Scientist: The target comes from an amino acid adenylation domain-containing protein of Paenibacillus, and the binder is a nanobody.

Target sequence: DGSIEYLGRIDHQVKIRGYRIELGEVEAQLLTVDGIQKAVVTAWENEDGHKDLCAYIVASESMSLPELRNALQPKLPDYMIPTYVVQLDRFP

Starting nanobody: QVQLQESGGGLVQAGGSLRLSCAASGNIDHNYIVGWYRQAPGKEREFVAGIHGRIVIYADSVKGRFTISRDNAKNTVYLQMNSLKPEDTAVYYCAAYDPLTGKYYWGQGTQVTVSS

In silico complex, binder last:
């Protein structure tokens, strides 16, 4: 398993498309999803210069983005659901 | 296209240190996710450390001993390995992921051997 450290930030709040998002809340909800053992969420700047949420996970099974979004939809507003997911323990 | 070249491996006594480098031949900007993986003989490849922008992530087994960092000017990612243990012995691979294209890139690996 991995533990998670942030560099350059003290808090876990970001602004994405006008919303103020607590990254820790997204991380906490990810950890309630069956199979997810570790989760880190950050803002990721795409090619347009806009920011999206990216989740880094360690999970017991492969986890697709649609599966993750389905699990999070009842728990989080749509704007807090990660746009990207990277499963670190299963790099292809 | 991105090509990755690891260097810095070698033989070191337990408790020692090594610094691995992963030099990229193509442009890897702050949007790429770059990581270190390792594979010991007879074992599956496992995640060691990763970096994306300012975010760093470590496997529990290396937390507090290893530090990942990036020098964008040199297009290079480093893994500083301190307090090395025999169980850190493995081939270490650098990998990069471009989230815009979905492509993964792997280096050839560098051997790290920690003697007791």
């Amino acid at each position: 398993d991995g533990s998670i450290e942030y560099l350059g930030r003290i808090d876990h709040q970001v602004k994405i498309r006008g919303y103020r998002i607590e990254l820790g809340e997204v991380e906490a909800q990810l950890l309630t999803v069956d199979g997810i053992q570790k989760a880190v969420v950050t803002a990721w700047e795409n090619e347009d210069g806009h920011k999206d949420l990216c989740a880094y996970i360690v999970a017991s099974e492969s986890m697709s983005l649609p599966e993750l979004r389905n699990a999070l939809q009842p728990k989080l507003p749509d704007y807090m659901i990660p746009t990207y997911v990277v499963q670190l323990d299963r790099f292809p | 296209q991105v090509q990755l070249q690891e260097s810095g491996g070698g033989l070191v006594q337990a408790g020692g240190s090594l610094r691995l480098s992963c030099a990229a031949s193509g442009n890897i900007d702050h949007n790429y996710i770059v990581g270190w993986y390792r594979q010991a003989p007879g074992k599956e490849r496992e995640f060691v450390a990763g970096i994306h922008g300012r975010i760093v992530i470590y496997a529990d087994s290396v937390k507090g001993r290893f530090t990942i960092s990036r020098d964008n000017a040199k297009n290079t990612v480093y893994l500083q390995m301190n307090s090395l243990k025999p169980e850190d012995t493995a081939v270490y691979y650098c990998a990069a992921y471009d989230p815009l294209t979905g492509k993964y890139y792997w280096g050839q690996g560098t051997q790290v051997t920690v003697s007791s």

Where is the site?

Colleague: It covers the target's strands around Tyr6, Trp44, Tyr56 and Val86, and loops carrying Leu88, Phe91 and Pro92. Numbering is sequential along each chain, without an antibody scheme. All structures and changes in binding here are computed, not measured.

Scientist: The starting nanobody is our template. What does R54G/I55L/P99E, spanning CDR2 and CDR3, do?

Colleague: Predicted affinity falls. In the template, Arg54 has no steady partner, Ile55 rests on the target's Tyr6 and Thr42, and Pro99 on its Trp44. The variant cannot be placed reliably, and no single substitution can be blamed.

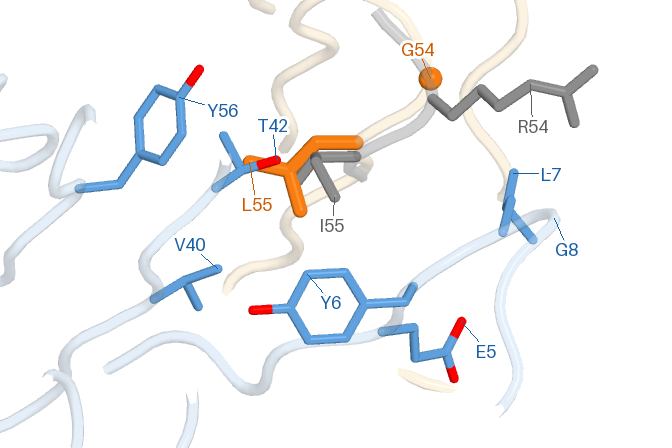
I55L and R54G overlaid on the earlier pose near target Tyr6 and Thr42, with old side chains gray, new ones orange and target residues blue. Only one of the repeated predictions is pictured each time, with dashes for its possible hydrogen bonds; the text goes by what most predictions agree on, which may be fewer bonds.

Scientist: And I57Q, in CDR2?

Colleague: It scores below the template. Ile57 lies against the target's Tyr56 and Leu88, while the glutamine variant has no dependable pose. A polar amide probably suits that greasy patch poorly.

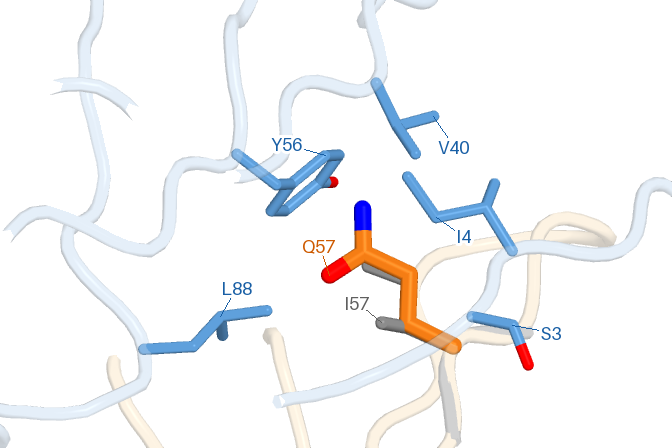
I57Q overlaid on the earlier pose, near target Tyr56 and Leu88.

Scientist: What about H52I, in the same loop?

Colleague: That is a poorer predicted binder, with an uncertain placement. His52 both stacks against and hydrogen-bonds to the target's Trp44 and Tyr56. Isoleucine's side chain cannot make those bonds, which may explain the loss.

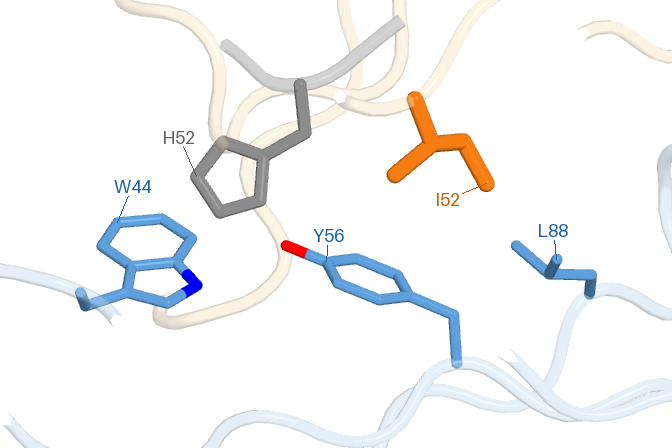
H52I beside target Trp44 and Tyr56.

Scientist: How does R54Y fare?

Colleague: The modelled interface deteriorates, and again no clear pose emerges. The binder's Arg54 has no consistent contact to lose, so the contacts leave this unexplained.

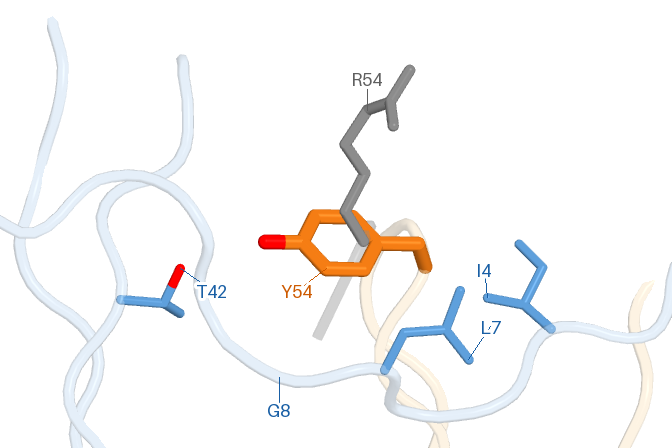
R54Y near target Leu7 and Gly8.

Scientist: And V56L, also in CDR2?

Colleague: Predicted affinity is about level. The binder's valine only grazes target Ile4, and leucine only grazes Glu5, so the extra carbon apparently finds little to do. The template stays.

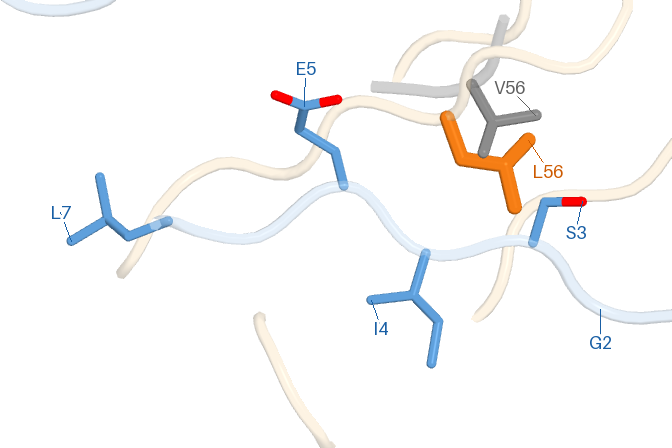
V56L near target Ile4 and Glu5.

Scientist: What happens with I33F, in CDR1?

Colleague: Predicted affinity rises sharply, and this becomes the template. Ile33 touches the target's Tyr56 and Val86, whereas phenylalanine reaches Val86, Leu88 and Phe91. The larger ring probably fills this hydrophobic surface more fully. The pose also shifts: binder Ile57 gains target Ile4 and Pro99 gains Tyr84, while binder Asp60 loses its salt bridge to Lys38.

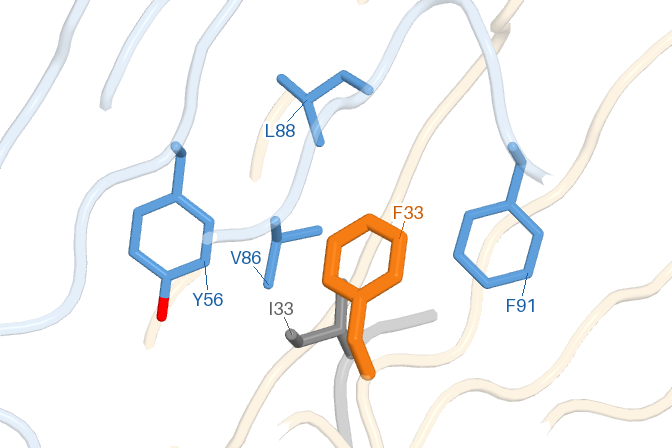
I33F with target Val86, Leu88 and Phe91.

Scientist: What about P99I, in CDR3?

Colleague: The modelled interface improves, so it is carried forward. Proline now sits on the target's Tyr84 and Val86; isoleucine bridges Trp44 and Tyr84, plausibly a good fit for a branched hydrocarbon between aromatic rings. Binder Asn31 also gains a hydrogen bond to target Trp44, and Tyr97 gains one to the backbone of Val85.

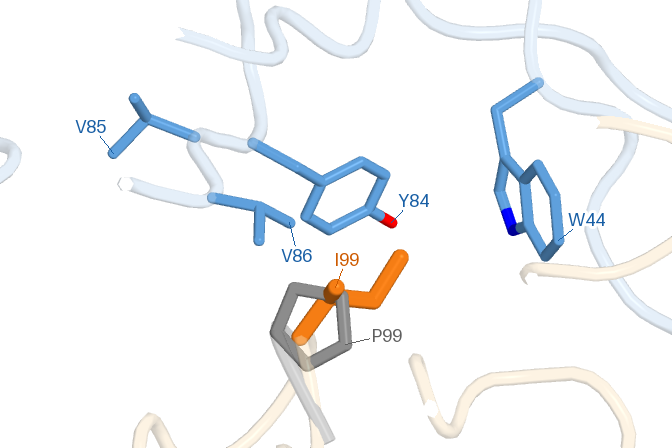
P99I with target Trp44 and Tyr84.

Scientist: And H30G/I55L/Y104W, one substitution in each CDR?

Colleague: It scores above the template and replaces it. His30 leans on target Trp44 and bonds to the Glu45 backbone, while glycine bonds to Trp44 through its own backbone. Leu55 keeps target Tyr6 and Tyr56 but drops Thr42. Trp104 covers Phe91 and Pro92 as tyrosine does, with a larger ring. Binder His52 takes over a Trp44 hydrogen bond as Asn31 loses one, and Asp29 no longer sits near the like-charged target Glu47. Any of these could contribute.

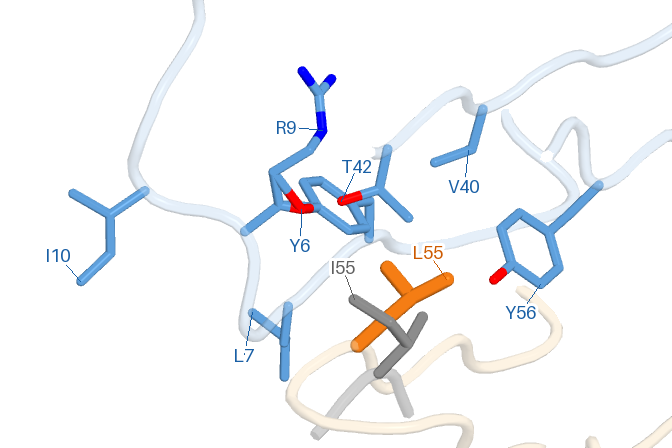
I55L beside target Tyr6, Thr42 and Tyr56.

Scientist: What does R54L/Y58F/Y97R do to CDR2 and CDR3?

Colleague: Predicted affinity falls steeply. Position 54 stays marginal. Phe58 keeps tyrosine's contact with target Leu7 but lacks its backbone bond to Glu5. Arg97 still bonds to the Val85 backbone but no longer covers Val86. Trading that ring for a charge may hurt, though the three effects are entangled.

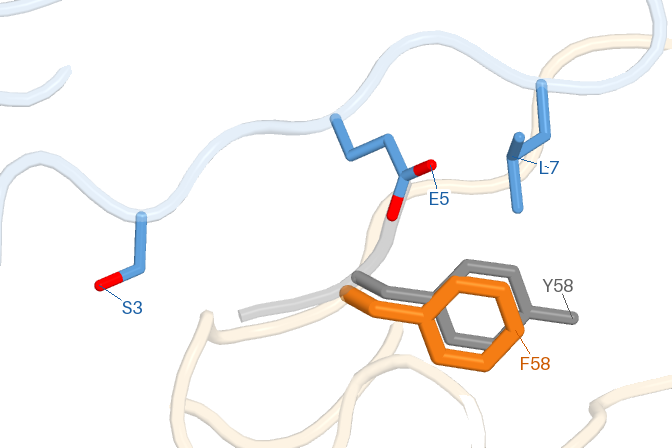
Y58F near target Glu5 and Leu7.

Scientist: And Y97V by itself?

Colleague: It is a poorer predicted binder. Valine retains contact with target Val86 but loses the bond to Val85, and binder Phe33 comes off Val86. Tyrosine seems useful because it offers both packing and a hydrogen bond, whereas valine and arginine each supply only one.

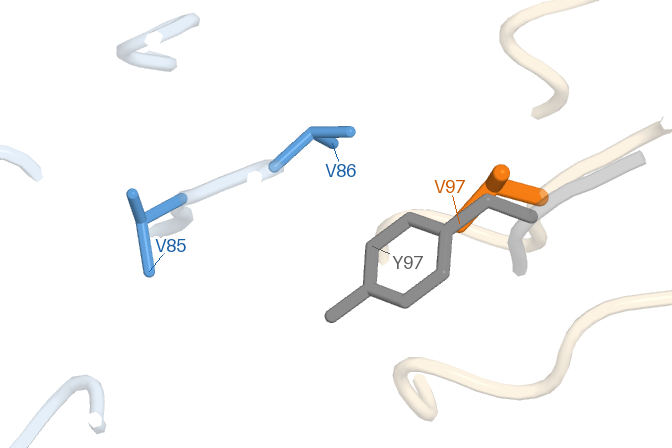
Y97V beside target Val85 and Val86.

Scientist: How about Y58D?

Colleague: It scores about even with the template, which stays. Aspartate gives up tyrosine's contacts with target Glu5 and Leu7, and binder Val56 loses its packing and backbone bond with Leu7. Those losses cost surprisingly little, suggesting that this strand edge is secondary.

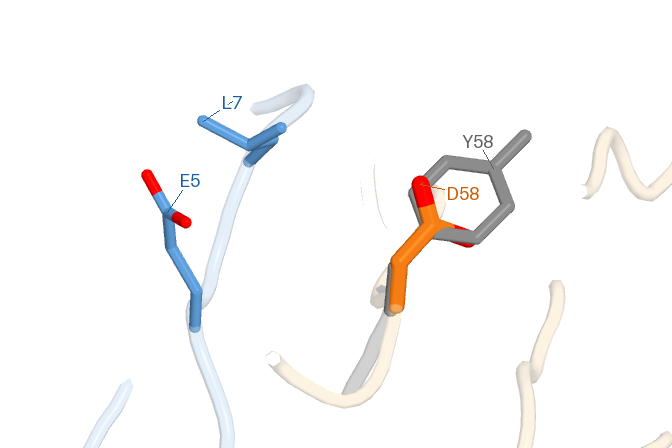
Y58D near target Glu5 and Leu7.

Scientist: What comes of F33R/V56I/W104Q, across the three CDRs?

Colleague: The modelled interface deteriorates badly, and the nanobody adopts a different pose. Phe33's contacts with target Tyr56, Val86 and Leu88 give way to arginine bonding to Thr42 and the Ala43 backbone and lying on Trp44. Binder Ile56 and Gln104 find no lasting partners, leaving Leu7, Phe91 and Pro92. Removing two aromatics from hydrophobic surface is a likely cause, though neither is isolated.

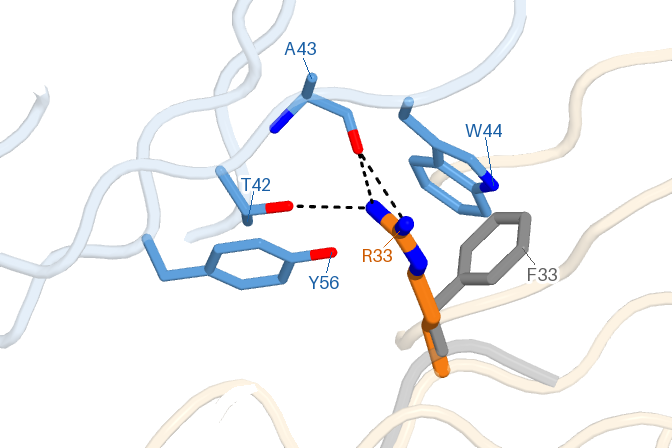
F33R near target Thr42, Ala43 and Trp44, with the old binder overlaid on the new pose.

Scientist: And G30D/L55W/V56Y, in CDR1 and CDR2?

Colleague: Predicted affinity falls. Asp30 preserves the backbone bond to target Trp44. Trp55 keeps Tyr6 but exchanges target Tyr56 for Gly8 and Thr42, and the binder's new Tyr56 merely brushes Leu7. Binder Ile57 also loses Leu88. Two bulky neighbours may unseat CDR2, but the added charge could matter too.

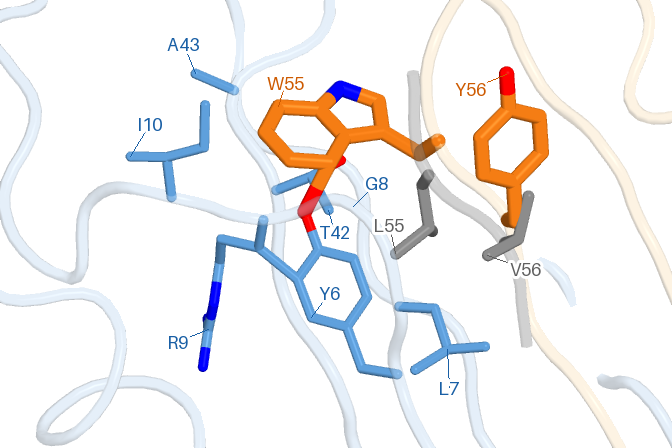
L55W and V56Y near target Tyr6, Leu7, Gly8 and Thr42.

Scientist: What about V56Q alone?

Colleague: The modelled interface is essentially as good, and the template stands. Valine's packing and backbone bond with target Leu7 become glancing contacts with Tyr6 and Leu7. Given the earlier leucine result, this binder position looks tolerant.

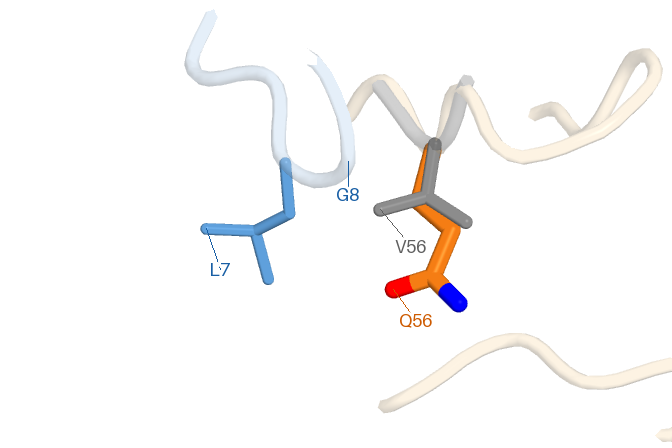
V56Q near target Leu7 and Gly8.

Scientist: How does I57V/A59G/L100G, in CDR2 and CDR3, fare?

Colleague: It scores far below the template. Ile57 spans the target's Ile4, Tyr56 and Leu88, but valine rests only on Tyr6. Position 59 is peripheral either way. Leu100 covers target Trp44 and Tyr84, while glycine hardly reaches Tyr84. Shrinking these side chains probably leaves hydrophobic surface bare, although their shares cannot be separated.

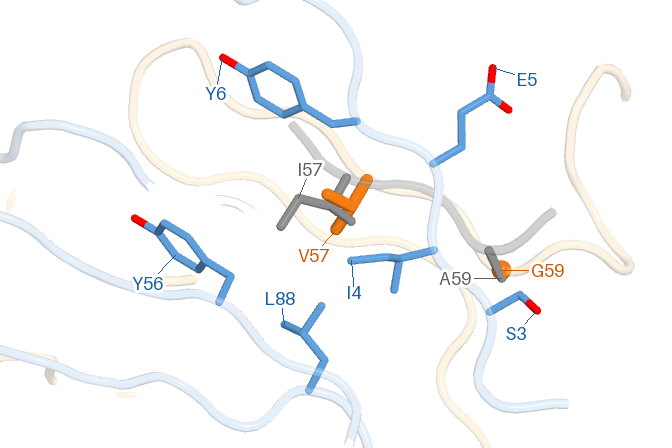
I57V and A59G near target Ile4, Tyr6, Tyr56 and Leu88.

Scientist: And H52N?

Colleague: This is a poorer predicted binder. Asparagine can form hydrogen bonds, yet it only skims the target's Trp44 and Tyr56, which histidine both bonds to and packs against. Together with isoleucine, that suggests the position needs a polar ring's shape and reach.

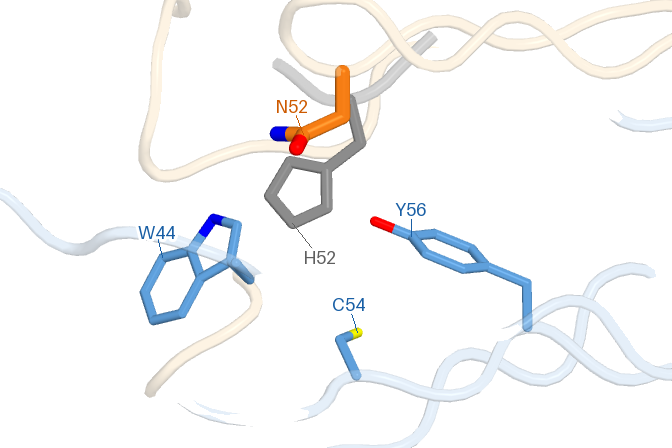
H52N beside target Trp44 and Tyr56.

Scientist: What does I57L do?

Colleague: Predicted affinity holds steady, so isoleucine stays. Leucine keeps the target's Ile4, Tyr56 and Leu88 and adds Tyr6 and Val40. Either isomer seems to fill the patch adequately, and the extra contacts bring no clear gain.

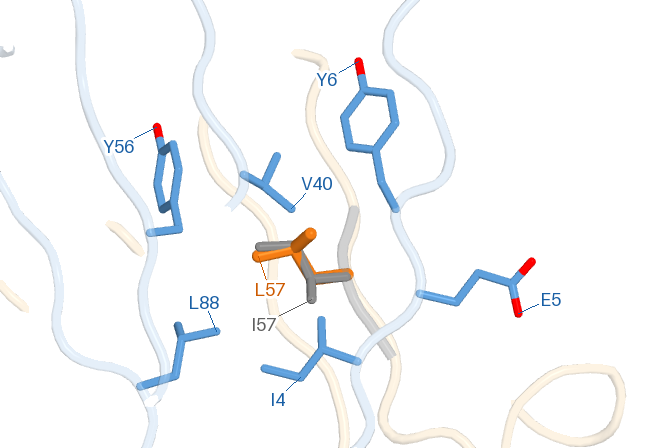
I57L among target Ile4, Tyr6, Val40, Tyr56 and Leu88.

Scientist: Which design is best overall?

Colleague: The one carrying H30G/I33F/I55L/P99I/Y104W. It is a far better predicted binder than the start, with a confidently modelled interface.

Final nanobody: QVQLQESGGGLVQAGGSLRLSCAASGNIDGNYFVGWYRQAPGKEREFVAGIHGRLVIYADSVKGRFTISRDNAKNTVYLQMNSLKPEDTAVYYCAAYDILTGKWYWGQGTQVTVSS

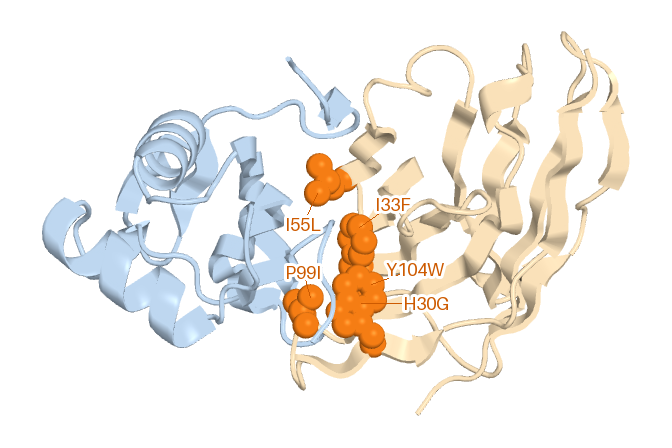
The final complex, with the target pale blue, the binder pale orange and side chains that differ from the start as orange spheres.

Scientist: So what does this target want from a binder?

Colleague: The predictions favor broad hydrophobic coverage with a few well-placed hydrogen bonds. Binder position 33 prefers phenylalanine, over the target's Tyr56, Val86 and Leu88. His52 suits target Trp44 and Tyr56, position 57 takes isoleucine or leucine, and Tyr97 pairs packing on Val86 with a bond to Val85. Isoleucine at 99 improves on proline against Trp44 and Tyr84.

Binder Leu55, Leu100 and Trp104 also cover target aromatics, though they are judged only in combinations. Framework Tyr37, Phe47 and Trp106 complete the surface over target Leu88 and Phe91. Binder positions 56 and 58 tolerate the single substitutions tried.

The predictions argue against replacing His52, putting a polar group at 57, or shrinking Tyr97. Less certainly, they disfavor arginine at 33 or 97, trimming 57 and 100, and crowding 55 and 56 with large rings. Arg54 is best left alone, although its contacts do not show why.